# Refining an antibody Fv against an Acinetobacter antitoxin domain

The antibody covers a largely helical surface on the Antitoxin Xre/MbcA/ParS-like toxin-binding domain-containing protein from Acinetobacter. The site spans a short loop, the helix that follows it, and a stretch near the C-terminus. Structure-based calculations supply every structure and binding effect described here; none has been measured.

Target sequence: MDNKVVLSKAVLRTAEKLGLSMDQLAQVLGADHTAIINMGVEPVSTAGQQALLLIRVFQSLYALNGGDVEAVQTFMRSPNRMTEGIPVEQIQEDHGLVRVLECIQALLIK

Starting antibody: VH: QVQLVQSGAEVKKPGASVKVSCKASGYTFTVYFLSWVRQAPGQGLEWMGVINSYGSAYYAQKLQGRVTMTTDTSTSTAYMELRSLRSDDTAVYYCARSLRGRFDVWGQGTTVTVSS VL: DIQMTQSPSSLSASVGDRVTITCRASEDSSYTVSWYQQKPGKAPKLLIYANKKLQTGVPSRFSGSGSGTDFTLTISSLQPEDFATYYCQQSYKQITFGQGTKLEIK

In silico complex, binder last:
């Protein structure tokens, strides 16, 4: 089993469930989306590490929202006081994915 | 103040193992990756592998089978164990916080000397 | 693996000089190249990431450029504290570093 194919498939599915366009996903990963589809995503690469974090964002939001994918997508699109922005825009920025994940993790602990 | 503090120097014989610790503070340990990088005397930097806070690790191909990386999230501590030591494993071993493939915070380094 | 080859291996320069260090990747490394400064007995310090972005707290005399396989670190006006060894690093695939460039005072 090829790890980069498994990760590529998982992150594409995650992007769909988060409500991301392919252009937004490419920005989050720092990779062209045709490269993601055709060549896969190596877990040890920059794009791979971003993909693993994005999957974790989805899994955490899914748990936080009781398995409601529409609520997950609403969270991503809505202004958020803890993250101080709009999560879907923030995850496309340099430190934004980590910032959003930190806030979700804090909510899960509470 | 983000900080990575490593365990002290080690002297080992060929064939032994070494386990180096790296304690993180000042940031959310569970949302960053942590890498290990080593540097033999007078030589350049060699990436050894990366671990996430869930204990999934990815190792440099050269070291596959000899290295194990683990974490303890309750103490915000990462560990790197290198087995079957050889003289060319003599190096300073660094832990470093990974952010988008770059290393923005480094530990102070741990000297491991392997000699017969 | 992507091999990163730095040039030169060492150089001597004077305070105030413009210094250029290059790094050639064996394959396209896109926007994943970082540059580090290391002084003897110390851990490396991140200077530049994503080919050209300046790390917080790093003086603006440091700059990065390049794309594809050819990357450059430039120090526009060398200062006494800049004498160190410099490393490039890619994360397009398994992370690899260049072999280093030692910058010495003339």
């Amino acid at each position: 089993m090829d790890n980069k194919v498994v990760l590529s498939k998982a992150v594409l599915r995650t992007a769909e469930k988060l409500g991301l366009s392919m252009d937004q996903l490419a920005q989050v990963l720092g990779a062209d989306h045709t490269a993601i589809i055709n060549m896969g995503v190596e877990p040890v690469s920059t794009a791979g590490q971003q993909a693993l974090l994005l999957i974790r964002v989805f899994q955490s939001l899914y748990a936080l929202n009781g398995g409601d994918v529409e609520a997950v997508q609403t969270f991503m699109r809505s202004p958020n006081r803890m993250t101080e922005g709009i999560p879907v825009e923030q995850i496309q920025e340099d430190h934004g994915l980590v910032r959003v994940l930190e806030c979700i993790q804090a909510l899960l602990i509470k | 103040q983000v900080q990575l503090v490593q365990s002290g120097a080690e002297v080992k014989k060929p064939g032994a193992s070494v386990k180096v610790s790296c304690k993180a503070s000042g940031y959310t340990f569970t949302v960053y990756f942590l890498s290990w990088v080593r540097q033999a005397p007078g030589q350049g930097l060699e990436w050894m592998g990366v671990i996430n806070s869930y204990g999934s690790a990815y190792y440099a191909q050269k070291l596959q089978g000899r290295v194990t990386m683990t974490t303890d999230t309750s103490t915000s501590t990462a560990y790197m164990e290198l087995r079957s030591l050889r003289s060319d494993d003599t190096a300073v071993y660094y832990c470093a916080r990974s952010l988008r493939g770059r290393f923005d915070v480094w530990g102070q380094g741990t000297t491991v000397t392997v000699s017969s | 693996d992507i091999q990163m080859t730095q040039s030169p291996s060492s150089l001597s320069a004077s305070v105030g000089d413009r210094v250029t260090i290059t790094c050639r990747a064996s394959e396209d490394s896109s926007y994943t190249v970082s540059w580090y400064q290391q002084k003897p007995g110390k851990a490396p310090k991140l200077l530049i990431y994503a080919n050209k972005k300046l790390q917080t707290g790093v003086p603006s005399r440091f700059s990065g450029s390049g794309s594809g396989t050819d990357f450059t670190l430039t120090i526009s006006s060398l200062q006494p504290e800049d004498f160190a060894t410099y490393y490039c690093q890619q994360s397009y695939k398994q992370i690899t570093f260049g072999q280093g460039t030692k910058l010495e005072i003339k």

Residues are numbered sequentially along each chain, not by an antibody convention. Each design is built from and compared with the incumbent, the best design so far, which is initially the starting antibody.

## Design 1: light T32S and S91V

Light Thr32 grazes target Thr46, while light Ser91 in CDR-L3 hydrogen-bonds to that residue through both backbone and side chain. The pair is predicted to weaken binding greatly and is discarded.

No reliable binding pose emerges. Valine lacks serine's hydroxyl, and its branching may disturb the backbone pairing, although T32S could share the blame.

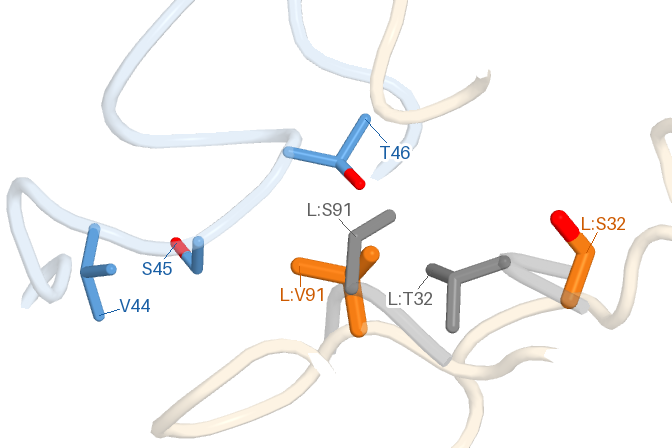
Light S91V and T32S beside target Val44, Ser45 and Thr46, with old side chains gray, new ones orange and target residues blue. The close-ups each come from a single predicted structure, whose polar contacts are dashed; only those that persist from model to model count as bonds in the text.

## Design 2: heavy T30W

Heavy Thr30 in CDR-H1 forms a backbone hydrogen bond with target Arg56. With tryptophan here, the design comes out behind in the prediction, and threonine stays.

The indole rests against target Leu101 and Gln105, but the bond to Arg56 disappears. The large ring probably shifts the backbone, costing more than the added packing returns.

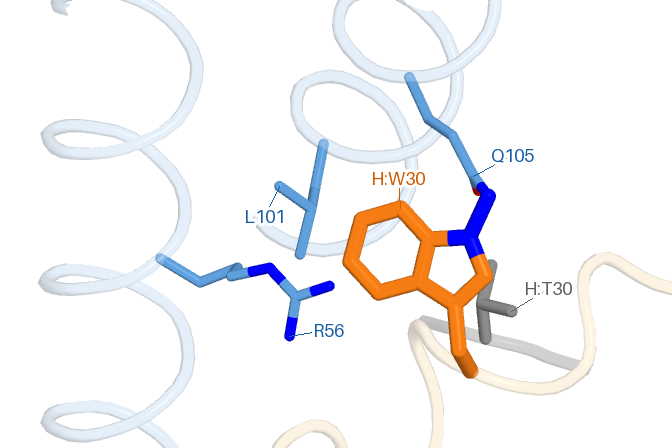
Heavy T30W with target Arg56, Leu101 and Gln105.

## Design 3: heavy Y32V and light Y92N

Heavy Tyr32 lies against target Val98, and light Tyr92 only brushes target Ser45. Replacing both is predicted to destabilize the complex severely, so neither substitution is kept.

The model cannot place this antibody with confidence. Valine may be too short to cover Val98, but the effects of the two substitutions cannot be separated.

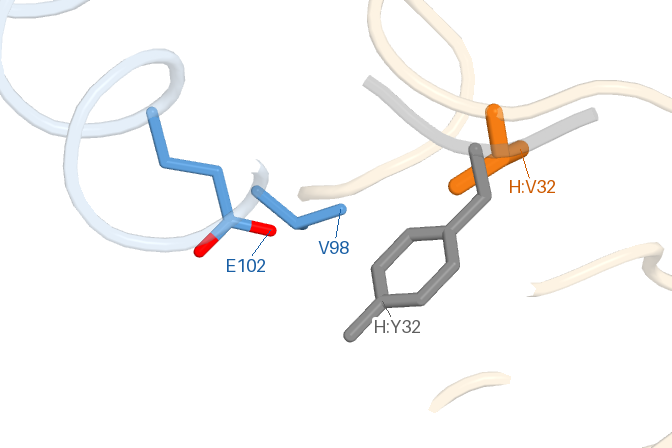
Heavy Y32V near target Val98 and Glu102.

## Design 4: heavy T28E and F33M

Heavy Thr28 touches and hydrogen-bonds to target Glu102. Heavy Phe33 nestles against target Gln49, Leu52 and Leu53. The substitutions are expected to reduce affinity sharply, and the incumbent stands.

The binding pose is uncertain, and either change could be responsible. Glutamate would bring a negative charge toward Glu102, while flexible methionine may fill the leucine patch less well than a flat ring.

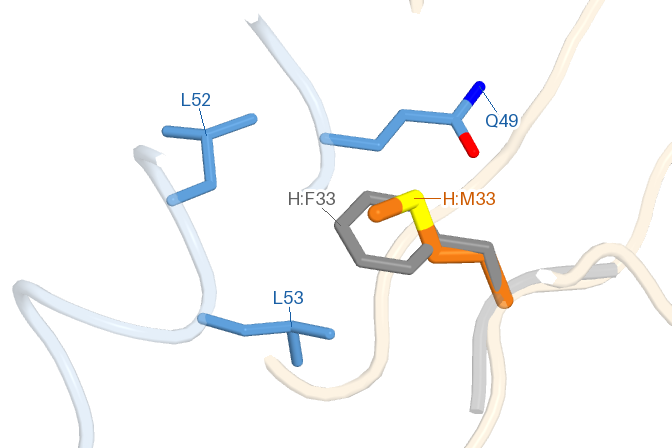
Heavy F33M, overlaid on the incumbent's pose, with target Gln49, Leu52 and Leu53.

## Design 5: heavy Y54H and light Y49S

Heavy Tyr54 in CDR-H2 leans on target Arg56 and hydrogen-bonds to it. Light Tyr49, in the framework, skims target Asp94. The variant is predicted to weaken binding and is set aside.

Histidine keeps a hydrogen bond to Arg56 but loses the packing, and serine makes no lasting contact. Elsewhere, the heavy Gly101 backbone bonds to target Gln49, and light Lys53 pairs with Asp94. These gains apparently fall short, though which substitution carries the cost is unclear.

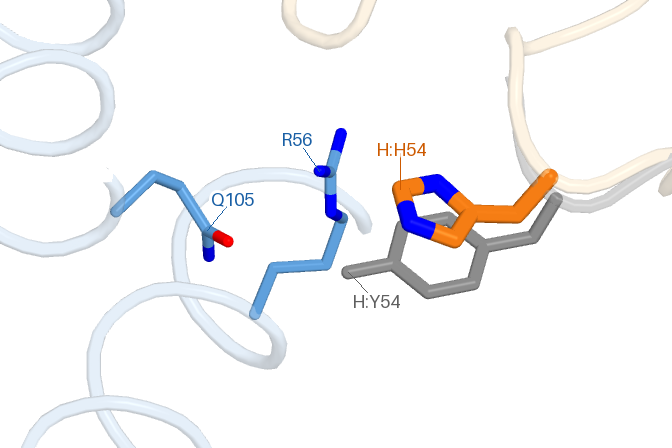
Heavy Y54H with target Arg56 and Gln105.

## Design 6: heavy T28Y and T30H

These CDR-H1 threonines hydrogen-bond to target Glu102 and Arg56, respectively. The design falls behind in the prediction, so both remain.

Heavy Tyr28 contacts target Glu102 and Gln105 without a hydrogen bond, and heavy His30 has no consistent partner. As with T30W, bulky rings seem a poor exchange for small residues with well-placed polar bonds.

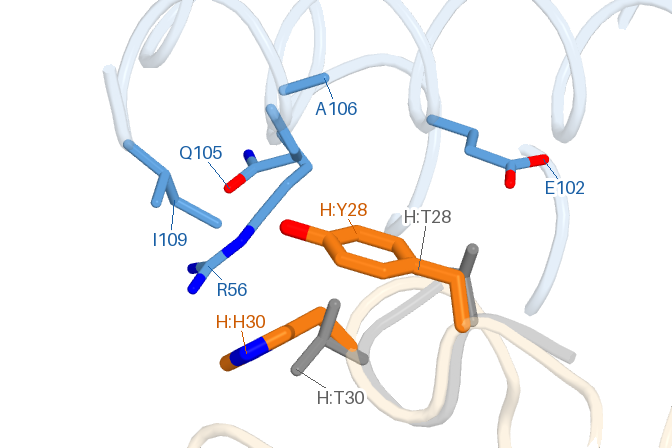
Heavy T28Y and T30H near target Arg56, Glu102 and Gln105.

## Design 7: heavy F33V and Y58L

Heavy Phe33 covers target Gln49, Leu52 and Leu53, while heavy Tyr58 covers target Pro43, Val44 and Leu52. This pair is predicted to destabilize the complex greatly and is dropped.

The calculation finds no dependable pose. Both replacements are hydrophobic, which suggests that the patch also needs the breadth of one or both aromatic rings.

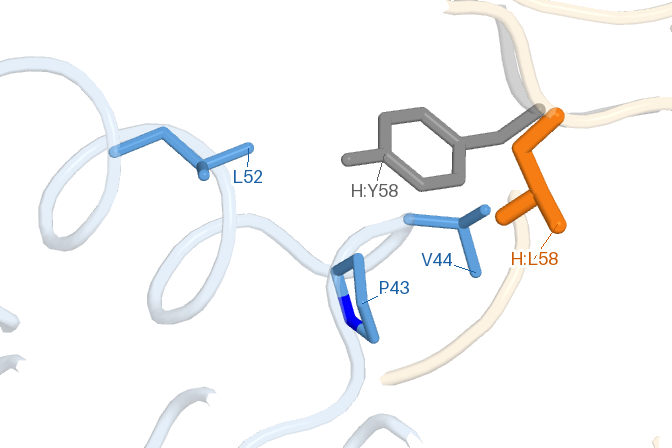
Heavy Y58L, overlaid on the incumbent's pose, with target Pro43, Val44 and Leu52.

## Design 8: heavy N52L

Heavy Asn52 in CDR-H2 makes no persistent contact with the target. Leucine is predicted to strengthen binding, and this design becomes the incumbent.

Heavy Leu52 settles against target Arg56. Although arginine ends in a charge, its hydrocarbon stem can accept a nonpolar neighbor. The gain likely comes from adding packing at a previously idle position.

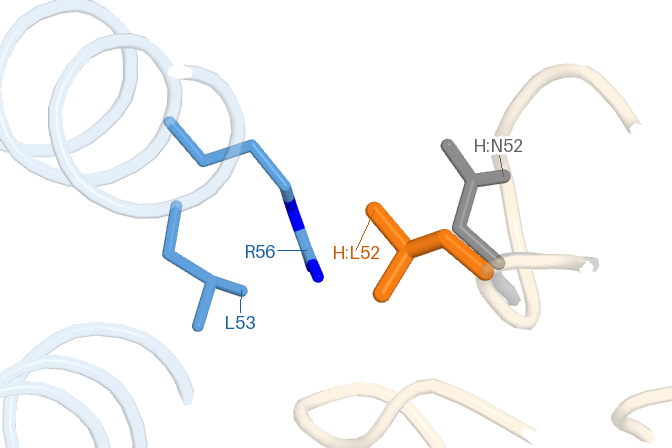
Heavy N52L beside target Leu53 and Arg56.

## Design 9: heavy Y58T and G101L

Heavy Tyr58 now rests on target Pro43 and Val44, and heavy Gly101 in CDR-H3 lightly touches target Thr46 and Gln49. A large reduction in affinity is expected, so N52L alone goes forward.

Heavy Thr58 retains Val44 but loses Pro43, and light Gln94 also loses its contact with Val44. Heavy Leu101 spreads over target Val44, Ser45, Thr46 and Gln49, while heavy Arg100 gains contact with target Thr46 and a bond to the Glu93 backbone. Despite these additions, the missing ring or crowding at the former glycine may spoil the fit.

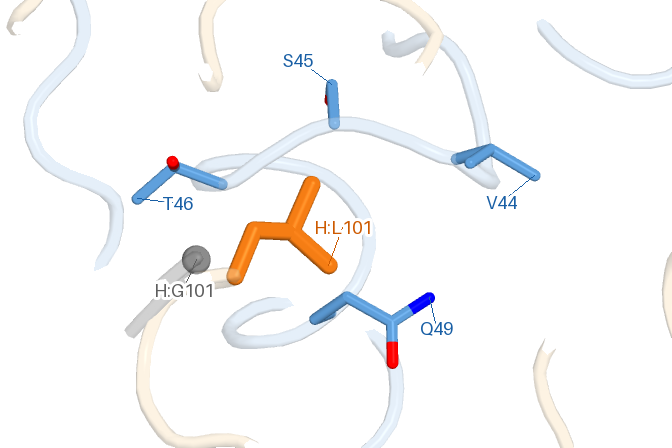
Heavy G101L with target Val44, Ser45, Thr46 and Gln49.

## Design 10: heavy Y54G and G55N

In the incumbent, heavy Tyr54 only grazes target Arg56, and heavy Gly55 has no regular partner. Together the substitutions are predicted to stabilize the complex, and both join N52L in the new incumbent.

Heavy Gly54 stays marginal, but heavy Asn55 and the heavy Ser53 backbone now hydrogen-bond to Arg56. Heavy Leu52 reaches target Leu53, and heavy Thr30 bonds to target Gln105, while heavy Arg100 loses its backbone bond to target Thr46. Moving the glycine may let CDR-H2 present oxygen acceptors to the arginine, though neither substitution is tested alone.

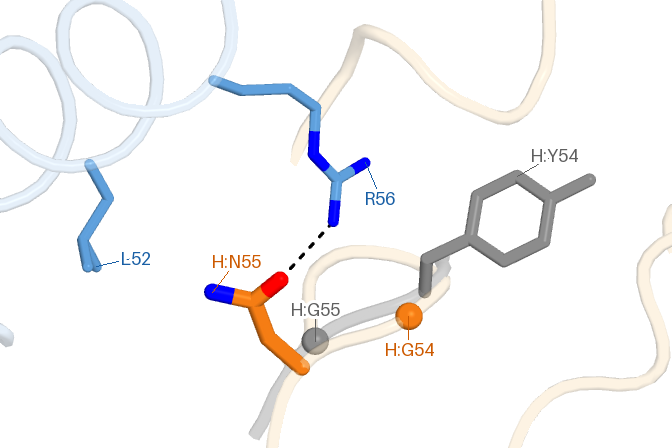
Heavy Y54G and G55N with target Leu52 and Arg56.

## Design 11: heavy L99I

Heavy Leu99 in CDR-H3 sits against target His95. Isoleucine leaves predicted binding essentially unchanged and is not adopted.

The His95 contact persists, and heavy Arg100 adds a bond to the target Glu93 backbone without evident benefit. The two similarly sized aliphatic side chains appear interchangeable here.

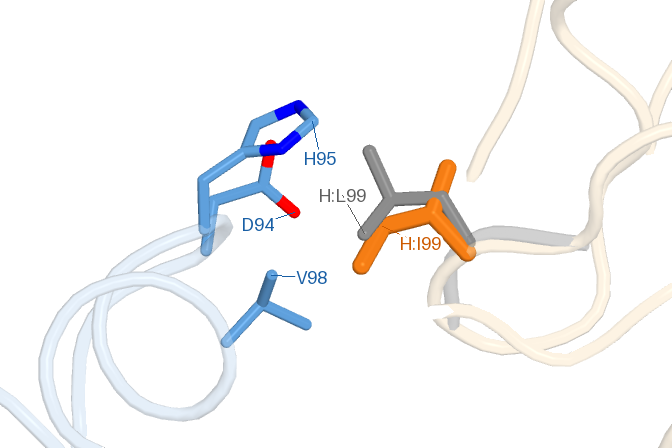
Heavy L99I near target Asp94, His95 and Val98.

## Design 12: heavy L34M and R102Y

Heavy Leu34 does not engage the target, whereas heavy Arg102 forms a salt bridge with target Asp94. The design comes out about level in the prediction, and the incumbent holds.

Methionine is equally uninvolved, and tyrosine trades the salt bridge for a hydrogen bond to target His95. Heavy Val50 meets target Val44, and the backbones of heavy Arg100 and Gly101 bond to target Thr46 and Gln49, respectively. These contacts may offset the lost charge pairing.

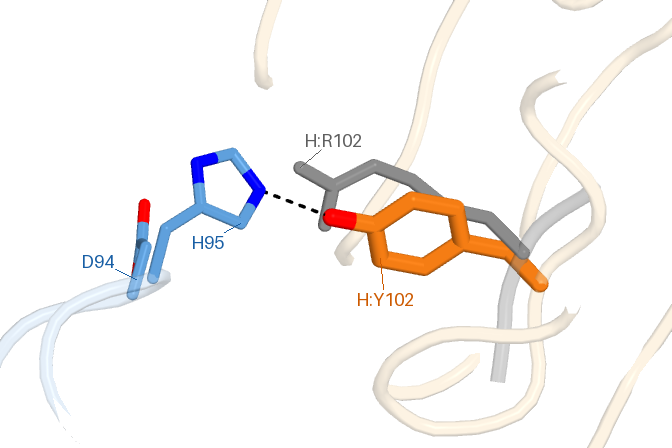
Heavy R102Y with target Asp94 and His95.

## Design 13: heavy F33S and light Y92D

Heavy Phe33 contacts target Gln49, Leu52 and Leu53, while light Tyr92 lies at the fringe near target Ser45. The pair is expected to reduce affinity and is not retained.

Heavy Ser33 merely brushes Gln49, and light Asp92 remains peripheral. Heavy Leu52 shifts from target Leu53 and Arg56 to Gln49. Heavy Ser53 gains a side-chain bond to Arg56, but heavy Thr30 loses target Gln105. The vacated hydrophobic patch is the likelier cause, consistent with the other Phe33 replacements, though each has a companion substitution.

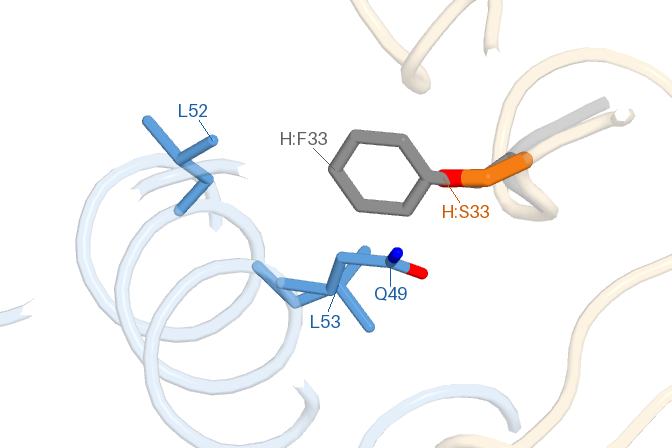
Heavy F33S with target Gln49, Leu52 and Leu53.

## Design 14: heavy L99W and light Y92L

Heavy Leu99 touches target His95, and light Tyr92 skims target Ser45. These substitutions are predicted to weaken binding, leaving the incumbent in place.

Tryptophan reaches target Gln50, Leu53, Asp94, His95 and Val98, and hydrogen-bonds to Asp94. Heavy Tyr32 gains packing and a hydrogen bond with His95, while light Leu92 stays marginal. Heavy Arg100, however, no longer lies against Asp94. The contacts do not readily explain the decline; crowding by the indole or loss of the light-chain tyrosine may contribute.

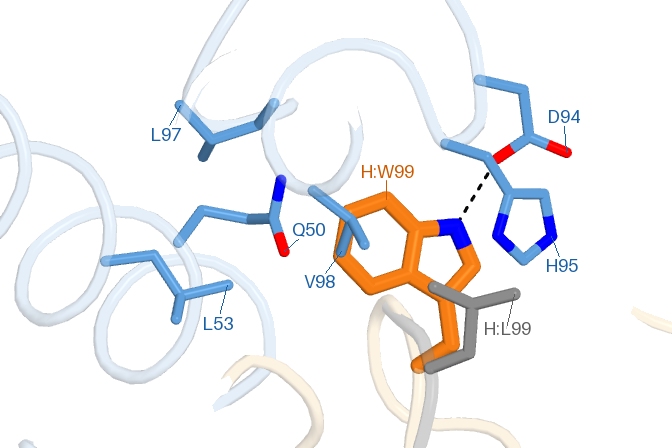
Heavy L99W among target Gln50, Leu53, Asp94, His95 and Val98.

## Design 15: heavy S56P and light Q94T

Heavy Ser56 in CDR-H2 has no stable target partner, and light Gln94 in CDR-L3 rests against target Val44. The design comes out ahead in the prediction and becomes the incumbent.

Proline also stays clear of the target, and threonine only grazes Val44, so direct contacts do not account for the gain. Proline might stiffen CDR-H2 in a useful shape, but either substitution could be responsible.

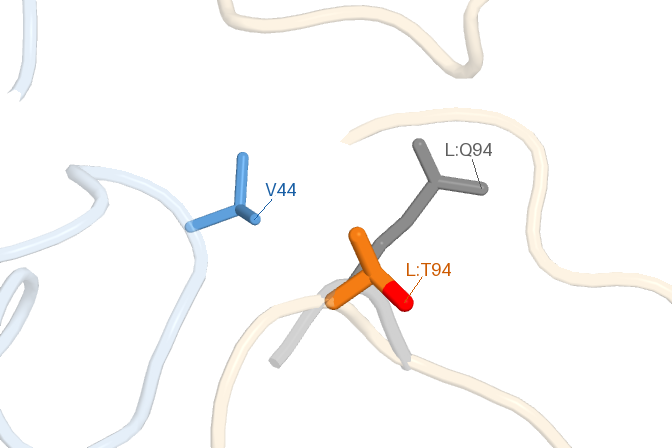
Light Q94T beside target Val44.

## What this target wants from a binder

Design 15 is the best overall, carrying heavy N52L, Y54G, G55N and S56P with light Q94T. It is predicted to bind far more strongly than the starting antibody, and its interface is modelled with confidence.

Final antibody: VH: QVQLVQSGAEVKKPGASVKVSCKASGYTFTVYFLSWVRQAPGQGLEWMGVILSGNPAYYAQKLQGRVTMTTDTSTSTAYMELRSLRSDDTAVYYCARSLRGRFDVWGQGTTVTVSS VL: DIQMTQSPSSLSASVGDRVTITCRASEDSSYTVSWYQQKPGKAPKLLIYANKKLQTGVPSRFSGSGSGTDFTLTISSLQPEDFATYYCQQSYKTITFGQGTKLEIK

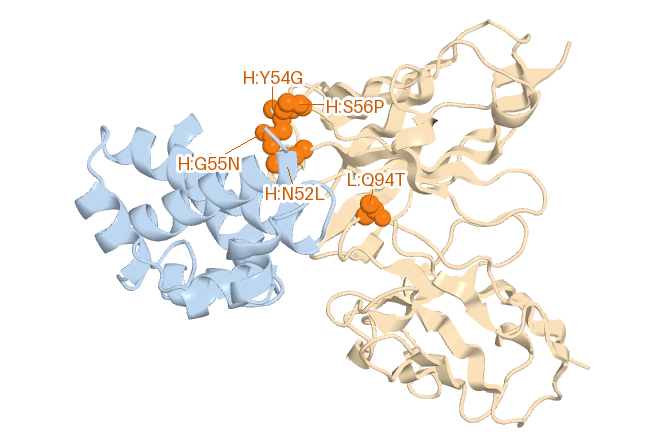
The final complex, with the target pale blue, the antibody pale orange and side chains that differ from the start as orange spheres.

The predictions favor aromatic rings at heavy 33 and 58, covering the target surface from Pro43 and Val44 to Leu52 and Leu53, with heavy Trp47 also against Val44. Heavy Val31 and Tyr32 provide nonpolar cover around target Val98. Target Arg56 appears best served by leucine at heavy 52 and hydrogen-bond acceptors from heavy Asn55 and the backbones of heavy Thr30 and Ser53, alongside Gly54 and Pro56 in CDR-H2.

Small hydroxyl-bearing residues are favored at heavy 28, heavy 30 and light 91, facing target Glu102, Gln105 and Thr46, respectively. Leucine or isoleucine suits heavy 99 against target His95. Heavy Arg100 lies along target Gln50 and Asp94 and bonds to the backbone of target Gln27 and Val28. Heavy Arg102 pairs with Asp94, although tyrosine seems tolerable there.

The predictions argue against shrinking the contacting aromatics at heavy 32, 33 and 58, removing the light Ser91 hydroxyl, or placing an acid opposite target Glu102. They also discourage bulk at heavy 28, 30, 99 and 101, even when it adds contact. Of these cautions, only the one at heavy 30 rests on an isolated substitution; the others are inferred from pairs.